Engineer: What surface of the target does this binder cover, and which sequences do we start from?

Analyst: A helical face of FlaF, a bacterial regulator of flagellar biosynthesis. Every complex here is a model, so every binding outcome is a prediction rather than a measurement.

Engineer: The FlaF sequence is MPANPLDAYQEVEKATLTGRELEASVLMRAAMRLAELRNNWDAPGRESELDDALRYNQRIWTVFQAELLDEENPLPEEIKRNLISLSAFVDRRTFDVMAFPDADKLDILISINKNIAAGLRGEAA

Our starting nanobody, numbered sequentially along its chain, is EVQLVESGGGLVQAGGSLRLSCAASGSTVSEHDMRWYRQAPGKQRELVASINIAGDTLYVDSVKGRFTISRDNAENTLYLQMNSLKPEDTAVYYCWDQEATLDGEDYWGQGTQVTVSS

A model of the two together, with the target as the first chain:
Amino acid sequence: MPANPLDAYQEVEKATLTGRELEASVLMRAAMRLAELRNNWDAPGRESELDDALRYNQRIWTVFQAELLDEENPLPEEIKRNLISLSAFVDRRTFDVMAFPDADKLDILISINKNIAAGLRGEAA
Amino acid sequence: EVQLVESGGGLVQAGGSLRLSCAASGSTVSEHDMRWYRQAPGKQRELVASINIAGDTLYVDSVKGRFTISRDNAENTLYLQMNSLKPEDTAVYYCWDQEATLDGEDYWGQGTQVTVSS
Repeated sequence: MPANPLDAYQEVEKATLTGRELEASVLMRAAMRLAELRNNWDAPGRESELDDALRYNQRIWTVFQAELLDEENPLPEEIKRNLISLSAFVDRRTFDVMAFPDADKLDILISINKNIAAGLRGEAA
Repeated sequence: EVQLVESGGGLVQAGGSLRLSCAASGSTVSEHDMRWYRQAPGKQRELVASINIAGDTLYVDSVKGRFTISRDNAENTLYLQMNSLKPEDTAVYYCWDQEATLDGEDYWGQGTQVTVSS
């Protein structure tokens, strides 16, 4: 019997997700990594894990930016422009946190990821 | 396999200029986020400048107005033009490249020494 049923559920969810749901899942995982850092800012290894978590989040947003810049992307142009502008903000905030770390600066990155993930899953129109 | 090779470092007097190059192979510089970092003796590695796939550039305040990050797609090379150099800019400078895939890797060059004398 599994020692942690939540872990078993999460593995099944990852295996069955495709497309936008996988993207939403990775956004939420990045948000949770950043939230753990924010809540445990003085823990040993924070500097290294912050760098890793920020790079992971930035990689997700770089993939999104590449998809948004693809001419064959079917999203409406206004939506593409708004998401590209948001990705630029994420890039700027990520750079700022890396240069001048501060736990409070993570809050907006966490919020952005959660909101975009909800939108990708079709929640709360 | 991605490989990054930095060059262009050296000894320069304060107020002088250097241009660092980072020649990439196994990747396309226009399709990746790329950065320059530096590490001074006894200090941690710090971010200097970045350029994303859209071509947007960012700089830390201490180098803004003096350093320019750019890339040449035909030569597959990232550059850092460093003007008005100060002794505080003395460091080993590293090129960094991030694959634009969810399971991609980060890659580092071996570094090039910049020494600014007064």

Would one expect the binder's Ser50 to Tyr edit, in CDR2, to weaken predicted binding?

Analyst: Yes, weaker binding is predicted. Neither version docks convincingly, so contacts cannot say why.

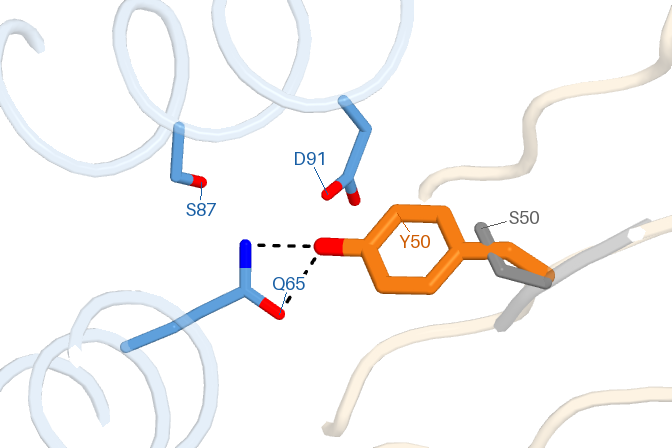
Ser50 to Tyr near target Gln65, Ser87 and Asp91, with the old side chain gray, the new orange and target residues blue. These views use one predicted model apiece and draw its polar contacts as dashes; the text follows the consensus of the predictions, so the two can differ.

Engineer: What happens if we go with Asp56 to Glu in CDR2?

Analyst: Predicted binding is roughly unchanged. The charge is conserved, placement remains uncertain, and we keep the parent sequence.

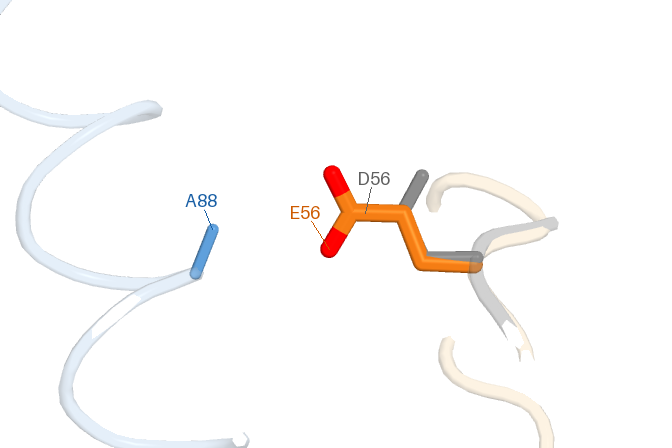
Asp56 to Glu beside target Ala88.

Engineer: Would Asn52 to His, with Leu102 to Glu and Gly104 to Gln in CDR3, hurt?

Analyst: Yes, they're predicted to hurt. With three edits and no reliable docking, the cause is unclear.

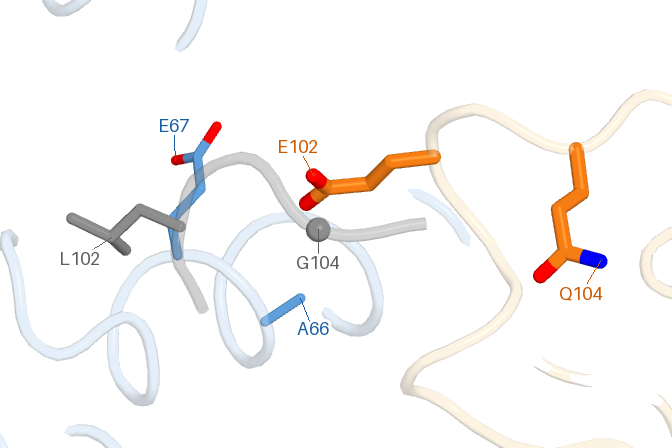
Leu102 to Glu and Gly104 to Gln, with target Ala66 and Glu67.

Engineer: Assume Gly104 to Ile is introduced alone. Is binding predicted to drop?

Analyst: Yes, it's predicted to drop. Losing glycine might restrict the loop, but there is no settled interface to support that guess.

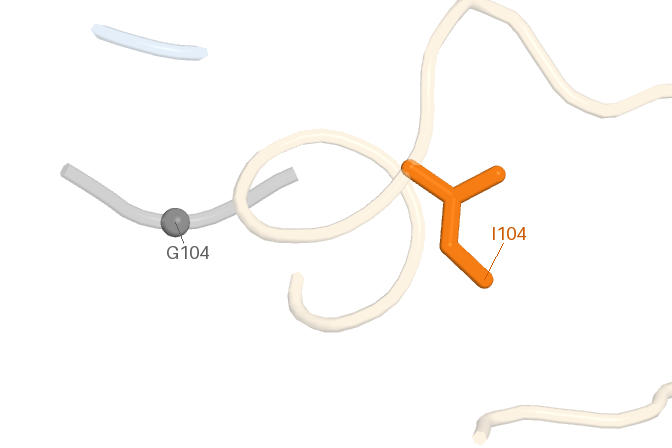
Gly104 to Ile, with no target residue close enough to draw.

Engineer: Is combining Arg35 to Leu, Tyr59 to Ile and Glu105 to Tyr harmful or helpful?

Analyst: Neither, by prediction. These edits span all three CDRs, yet docking stays unresolved. The starting design remains the parent sequence.

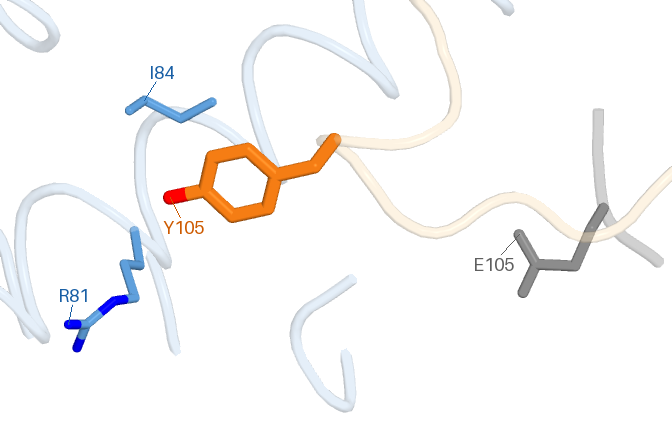
Glu105 to Tyr near target Arg81 and Ile84.

Engineer: Is the Asp33 to Leu variant, in CDR1, expected to bind less well?

Analyst: No, far better binding is expected. The nanobody now settles into a defined position, with Leu33 against the target's Gln58. Burying aspartate means stripping water from a charge, so leucine probably fits this spot at lower cost. This becomes the parent sequence.

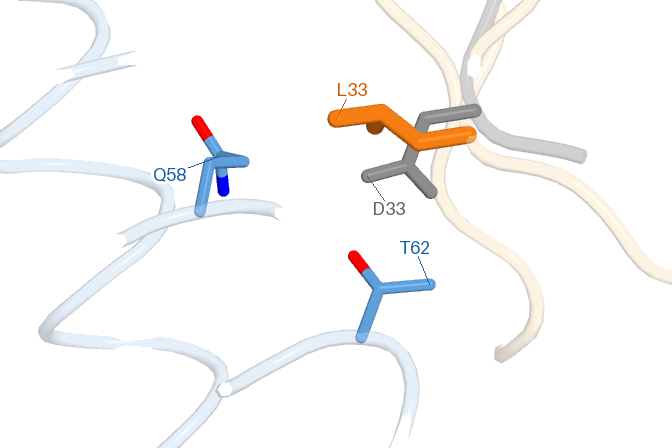
Asp33 to Leu beside target Gln58 and Thr62.

Engineer: What happens with Trp96 to Asp, Thr101 to Met and Glu105 to Trp, all in CDR3?

Analyst: Predicted binding improves. Trp96 rests against the target's Arg55, whereas Asp96 forms a salt bridge with it. Met101 also leans on that arginine, replacing a threonine that only grazes target Arg59 and Val63. Trp105 makes no lasting contact, where glutamate brushes Arg59.

The binder's Gln98 trades a hydrogen bond to the target's Arg55 backbone for bonding and packing with target Thr62. Its Glu99 loses a backbone hydrogen bond to Arg59, and its Leu102 leaves target Leu22. The charge pairing is a plausible benefit, though this round cannot separate the edits. All three join the parent sequence.

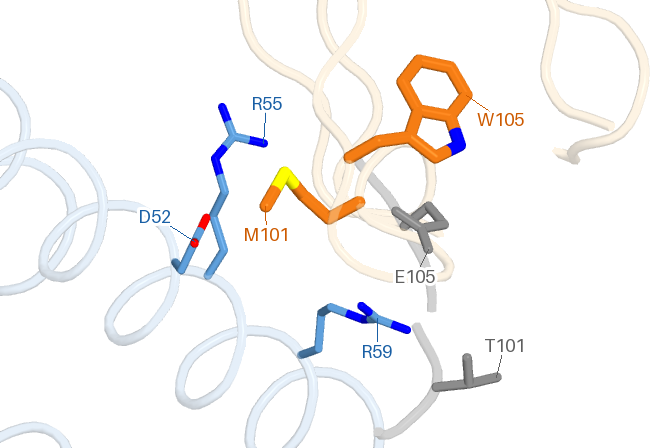
Thr101 to Met and Glu105 to Trp, with target Asp52, Arg55 and Arg59.

Engineer: Would Ile53 to Phe, in CDR2, hurt how the binder sticks?

Analyst: Yes, it's predicted to hurt badly. Ile53 nestles among the target's Thr62, Gln65, Ala66 and Leu69, while the phenylalanine variant has no dependable placement. The ring is probably too bulky for that patch.

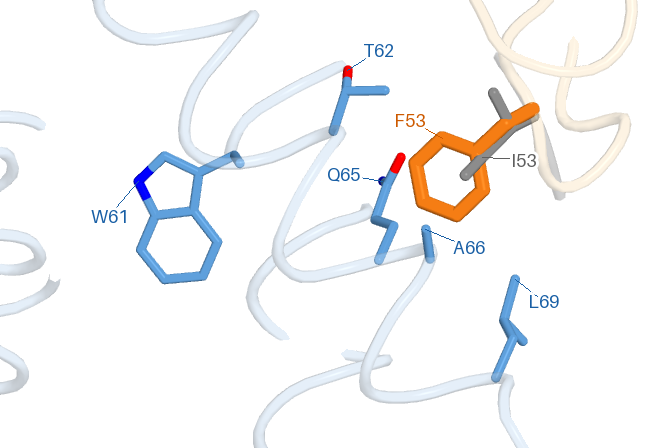
Ile53 to Phe overlaid on the parent complex, with target Trp61, Thr62, Gln65, Ala66 and Leu69.

Engineer: Assume Leu33 to Thr, Leu58 to Phe and Leu102 to Phe. Is binding predicted to drop?

Analyst: Yes, it's predicted to drop, and the nanobody docks differently. Position 33 leaves the target's Gln58 and just skims FlaF's own Asp96 and Phe100. Position 58 moves from target Arg92 and Phe95 to Ala99 and Phe100. Position 102 goes from grazing target Arg59 to lying against Ala88 and Arg92. The new aromatic contacts apparently don't make up for the original fit.

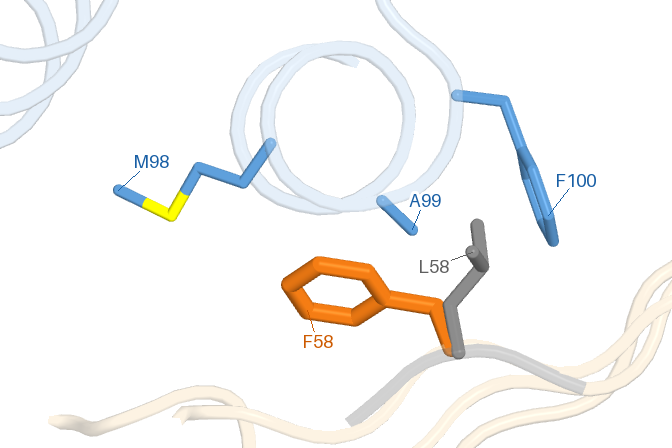
Leu58 to Phe near target Met98, Ala99 and Phe100.

Engineer: Is the binder's Asp96 to Asn harmful or helpful?

Analyst: Very harmful, the prediction says. The salt bridge with target Arg55 dwindles to a faint touch. The binder's Arg35, Gln98 and Met101 lose their packing against target Met98, Thr62 and Arg55, respectively. Gln98 regains its bond to the Arg55 backbone and Leu102 reaches target Val26 and Ile60, without making up the loss. Asparagine is nearly aspartate's shape, so the charge seems to be what matters.

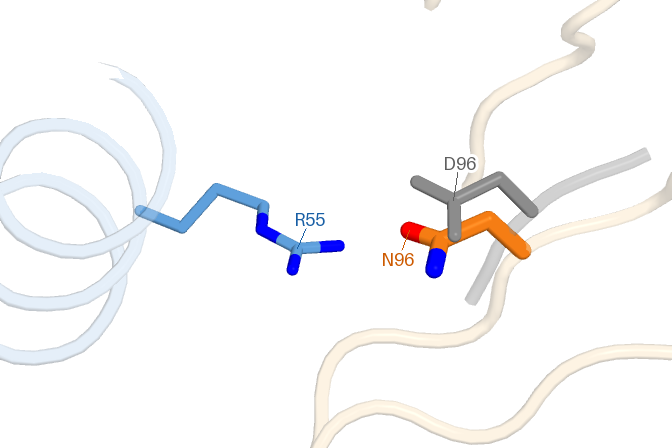
Asp96 to Asn beside target Arg55.

Engineer: Is weaker binding expected from Asn52 to Phe, Ile53 to Leu and Asp96 to Trp?

Analyst: Yes, much weaker binding is predicted. The parent sequence has Asn52 hydrogen-bonded to target Asp91, along with Ile53's packing and Asp96's salt bridge. Changing all three leaves no credible docking, and the blame can't be divided.

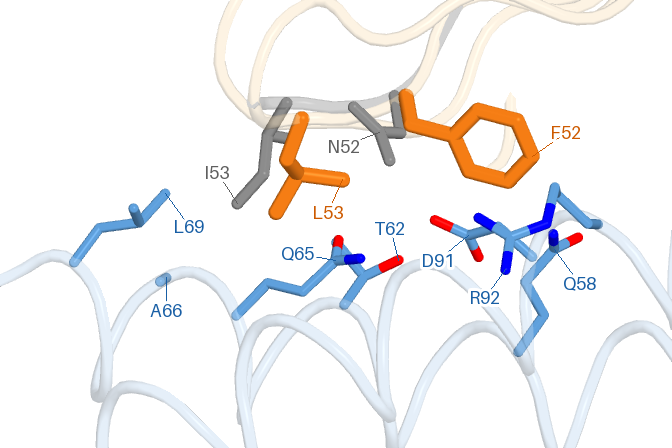
Ile53 to Leu and Asn52 to Phe overlaid on the parent complex, with target residues including Thr62, Gln65 and Asp91.

Engineer: What happens with Asn52 to Leu alone?

Analyst: Predicted binding gets far weaker, and the placement becomes uncertain. Leucine is similar in size but cannot donate a hydrogen bond to the target's Asp91, which suggests this position needs its polar group.

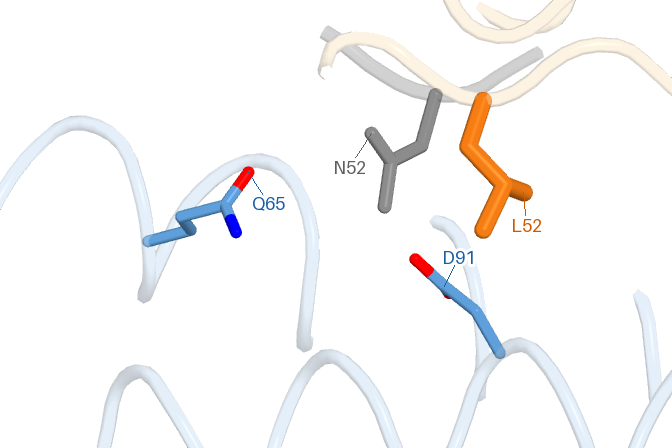
Asn52 to Leu near target Gln65 and Asp91.

Engineer: Would Asp106 to Trp, in CDR3, hurt?

Analyst: Yes, it's predicted to hurt severely, with no stable docking left. Asp106 has no persistent contact with FlaF, so contacts don't explain this. It may help shape the loop.

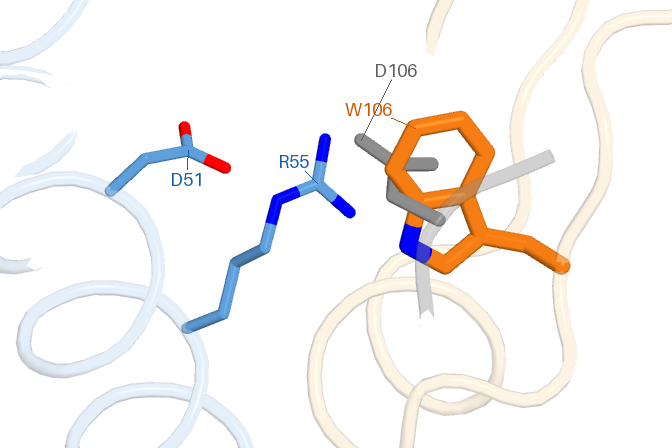
Asp106 to Trp overlaid on the parent complex, with target Asp51 and Arg55.

Engineer: Assume Ser50 to Asn, Ile53 to Phe and Asp106 to Ser. Is binding predicted to drop?

Analyst: Yes, it's predicted to drop sharply, again without a clear placement. In the parent sequence, Ser50 sits against target Phe95. Since Ile53 to Phe alone causes a similar predicted loss, we learn little about either partner edit.

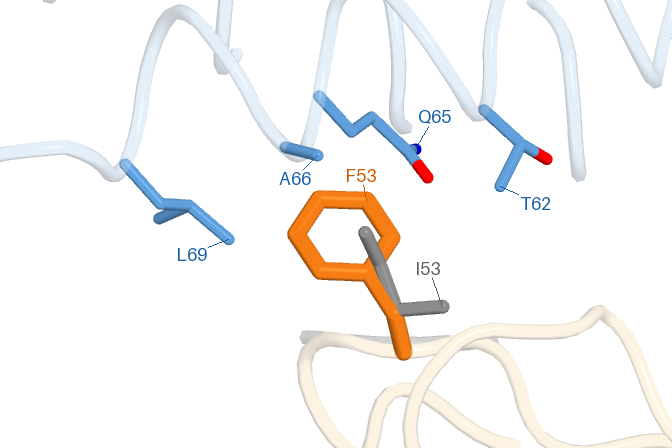
Ile53 to Phe overlaid on the parent complex, with target Thr62, Gln65, Ala66 and Leu69.

Engineer: Is combining Ser50 to Glu, Leu58 to Gln and Gln98 to Ala harmful or helpful?

Analyst: Harmful, according to the models. Glu50 still meets target Phe95 but brings negative charge near target Asp91. The binder's new Gln58 keeps leucine's contacts with Arg92 and Phe95, though it is more polar. Ala98 gives up glutamine's packing on target Arg59 and Thr62 and the Thr62 hydrogen bond, bonding through its backbone to Arg55 instead. The binder's Glu99 gains packing with Arg59, and its Leu102 with target Arg55 and Tyr56. Repulsion and the lost Thr62 contacts could both contribute.

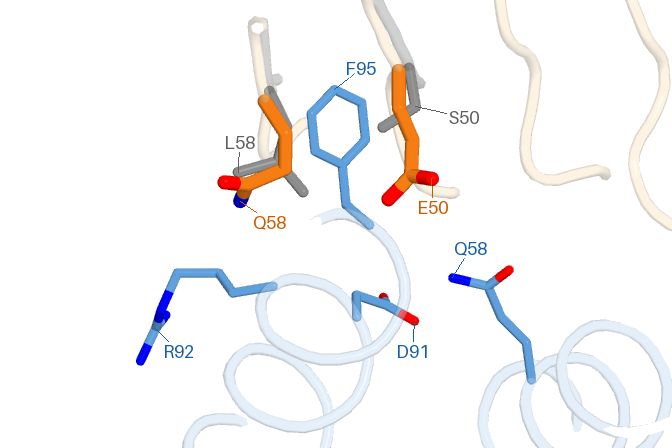
Leu58 to Gln and Ser50 to Glu, with target Gln58, Asp91, Arg92 and Phe95.

Engineer: Is a variant with Asp56 to Glu, Asp96 to Trp and Met101 to Thr expected to bind less well?

Analyst: Yes, far weaker binding is predicted. Asp56 only skims target Ala88, but the longer glutamate approaches the like-charged Asp91. Trp96 lies against target Arg55 without a salt bridge, and Thr101 withdraws from it to graze Arg59 and Val63.

The binder's Tyr37 loses its hydrogen bond to Arg55, and its Gln98 lets go of Thr62. The earlier backbone bonds involving Gln98 and Glu99 return, and Leu102 meets target Ile60. The result fits the apparent value of charge at position 96, without isolating it.

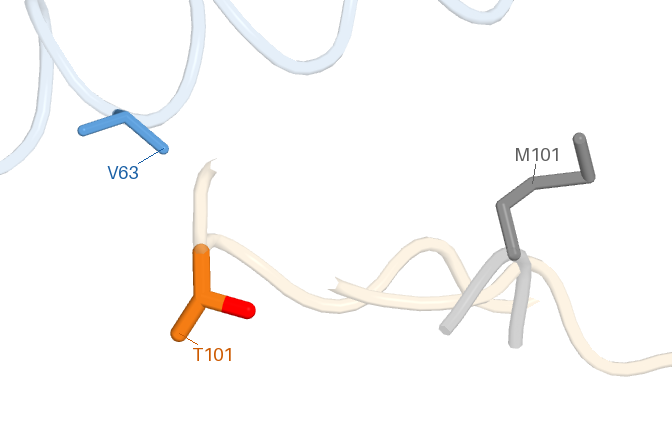
Met101 to Thr beside target Val63.

Engineer: What happens with Leu33 to Gln, Asp96 to Trp and Gln98 to Tyr?

Analyst: Predicted binding gets much weaker, and no convincing complex forms. These edits replace side chains that engage the target's Gln58, Arg55, Arg59 and Thr62, so any of them could contribute.

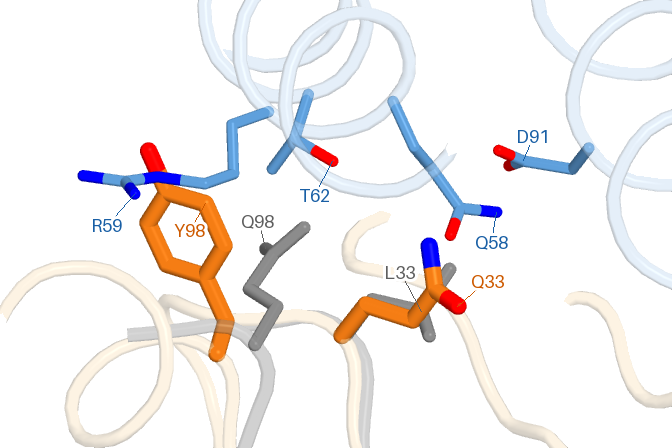
Gln98 to Tyr and Leu33 to Gln overlaid on the parent complex, with target Gln58, Arg59, Thr62 and Asp91.

Engineer: Which design comes out best overall?

Analyst: The one carrying Asp33 to Leu, Trp96 to Asp, Thr101 to Met and Glu105 to Trp. It has a confidently modeled interface and far better predicted binding than the start.

Its sequence is EVQLVESGGGLVQAGGSLRLSCAASGSTVSEHLMRWYRQAPGKQRELVASINIAGDTLYVDSVKGRFTISRDNAENTLYLQMNSLKPEDTAVYYCDDQEAMLDGWDYWGQGTQVTVSS

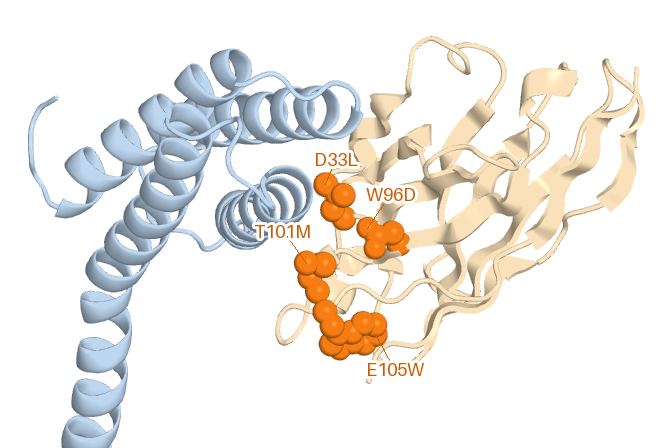
The final complex, with FlaF pale blue, the binder pale orange and the side chains that differ from the start as orange spheres.

Engineer: So what does this target want from a binder?

Analyst: The predictions favor leucine at binder position 33 against target Gln58, negative charge at 96 facing Arg55, a hydrogen-bonding asparagine at 52 for Asp91, and isoleucine at 53 on the patch from Thr62 to Leu69. Single edits support all four.

Other modeled contacts are less directly tested. The binder's Leu47, Ser50, Leu58 and Val60 surround target Phe95. Its Gln98 bonds to Thr62, Glu99 forms a salt bridge with Arg59, and Tyr37 and Met101 engage Arg55. Its Arg35 bonds to target Gln58 and rests against Met98, despite sitting near the like-charged Arg55.

The predictions disfavor aspartate at 33, a nonpolar residue at 52, a bulky ring at 53, losing the charge at 96, and tryptophan at 106. More tentatively, they argue against placing acidic side chains close to the target's Asp91.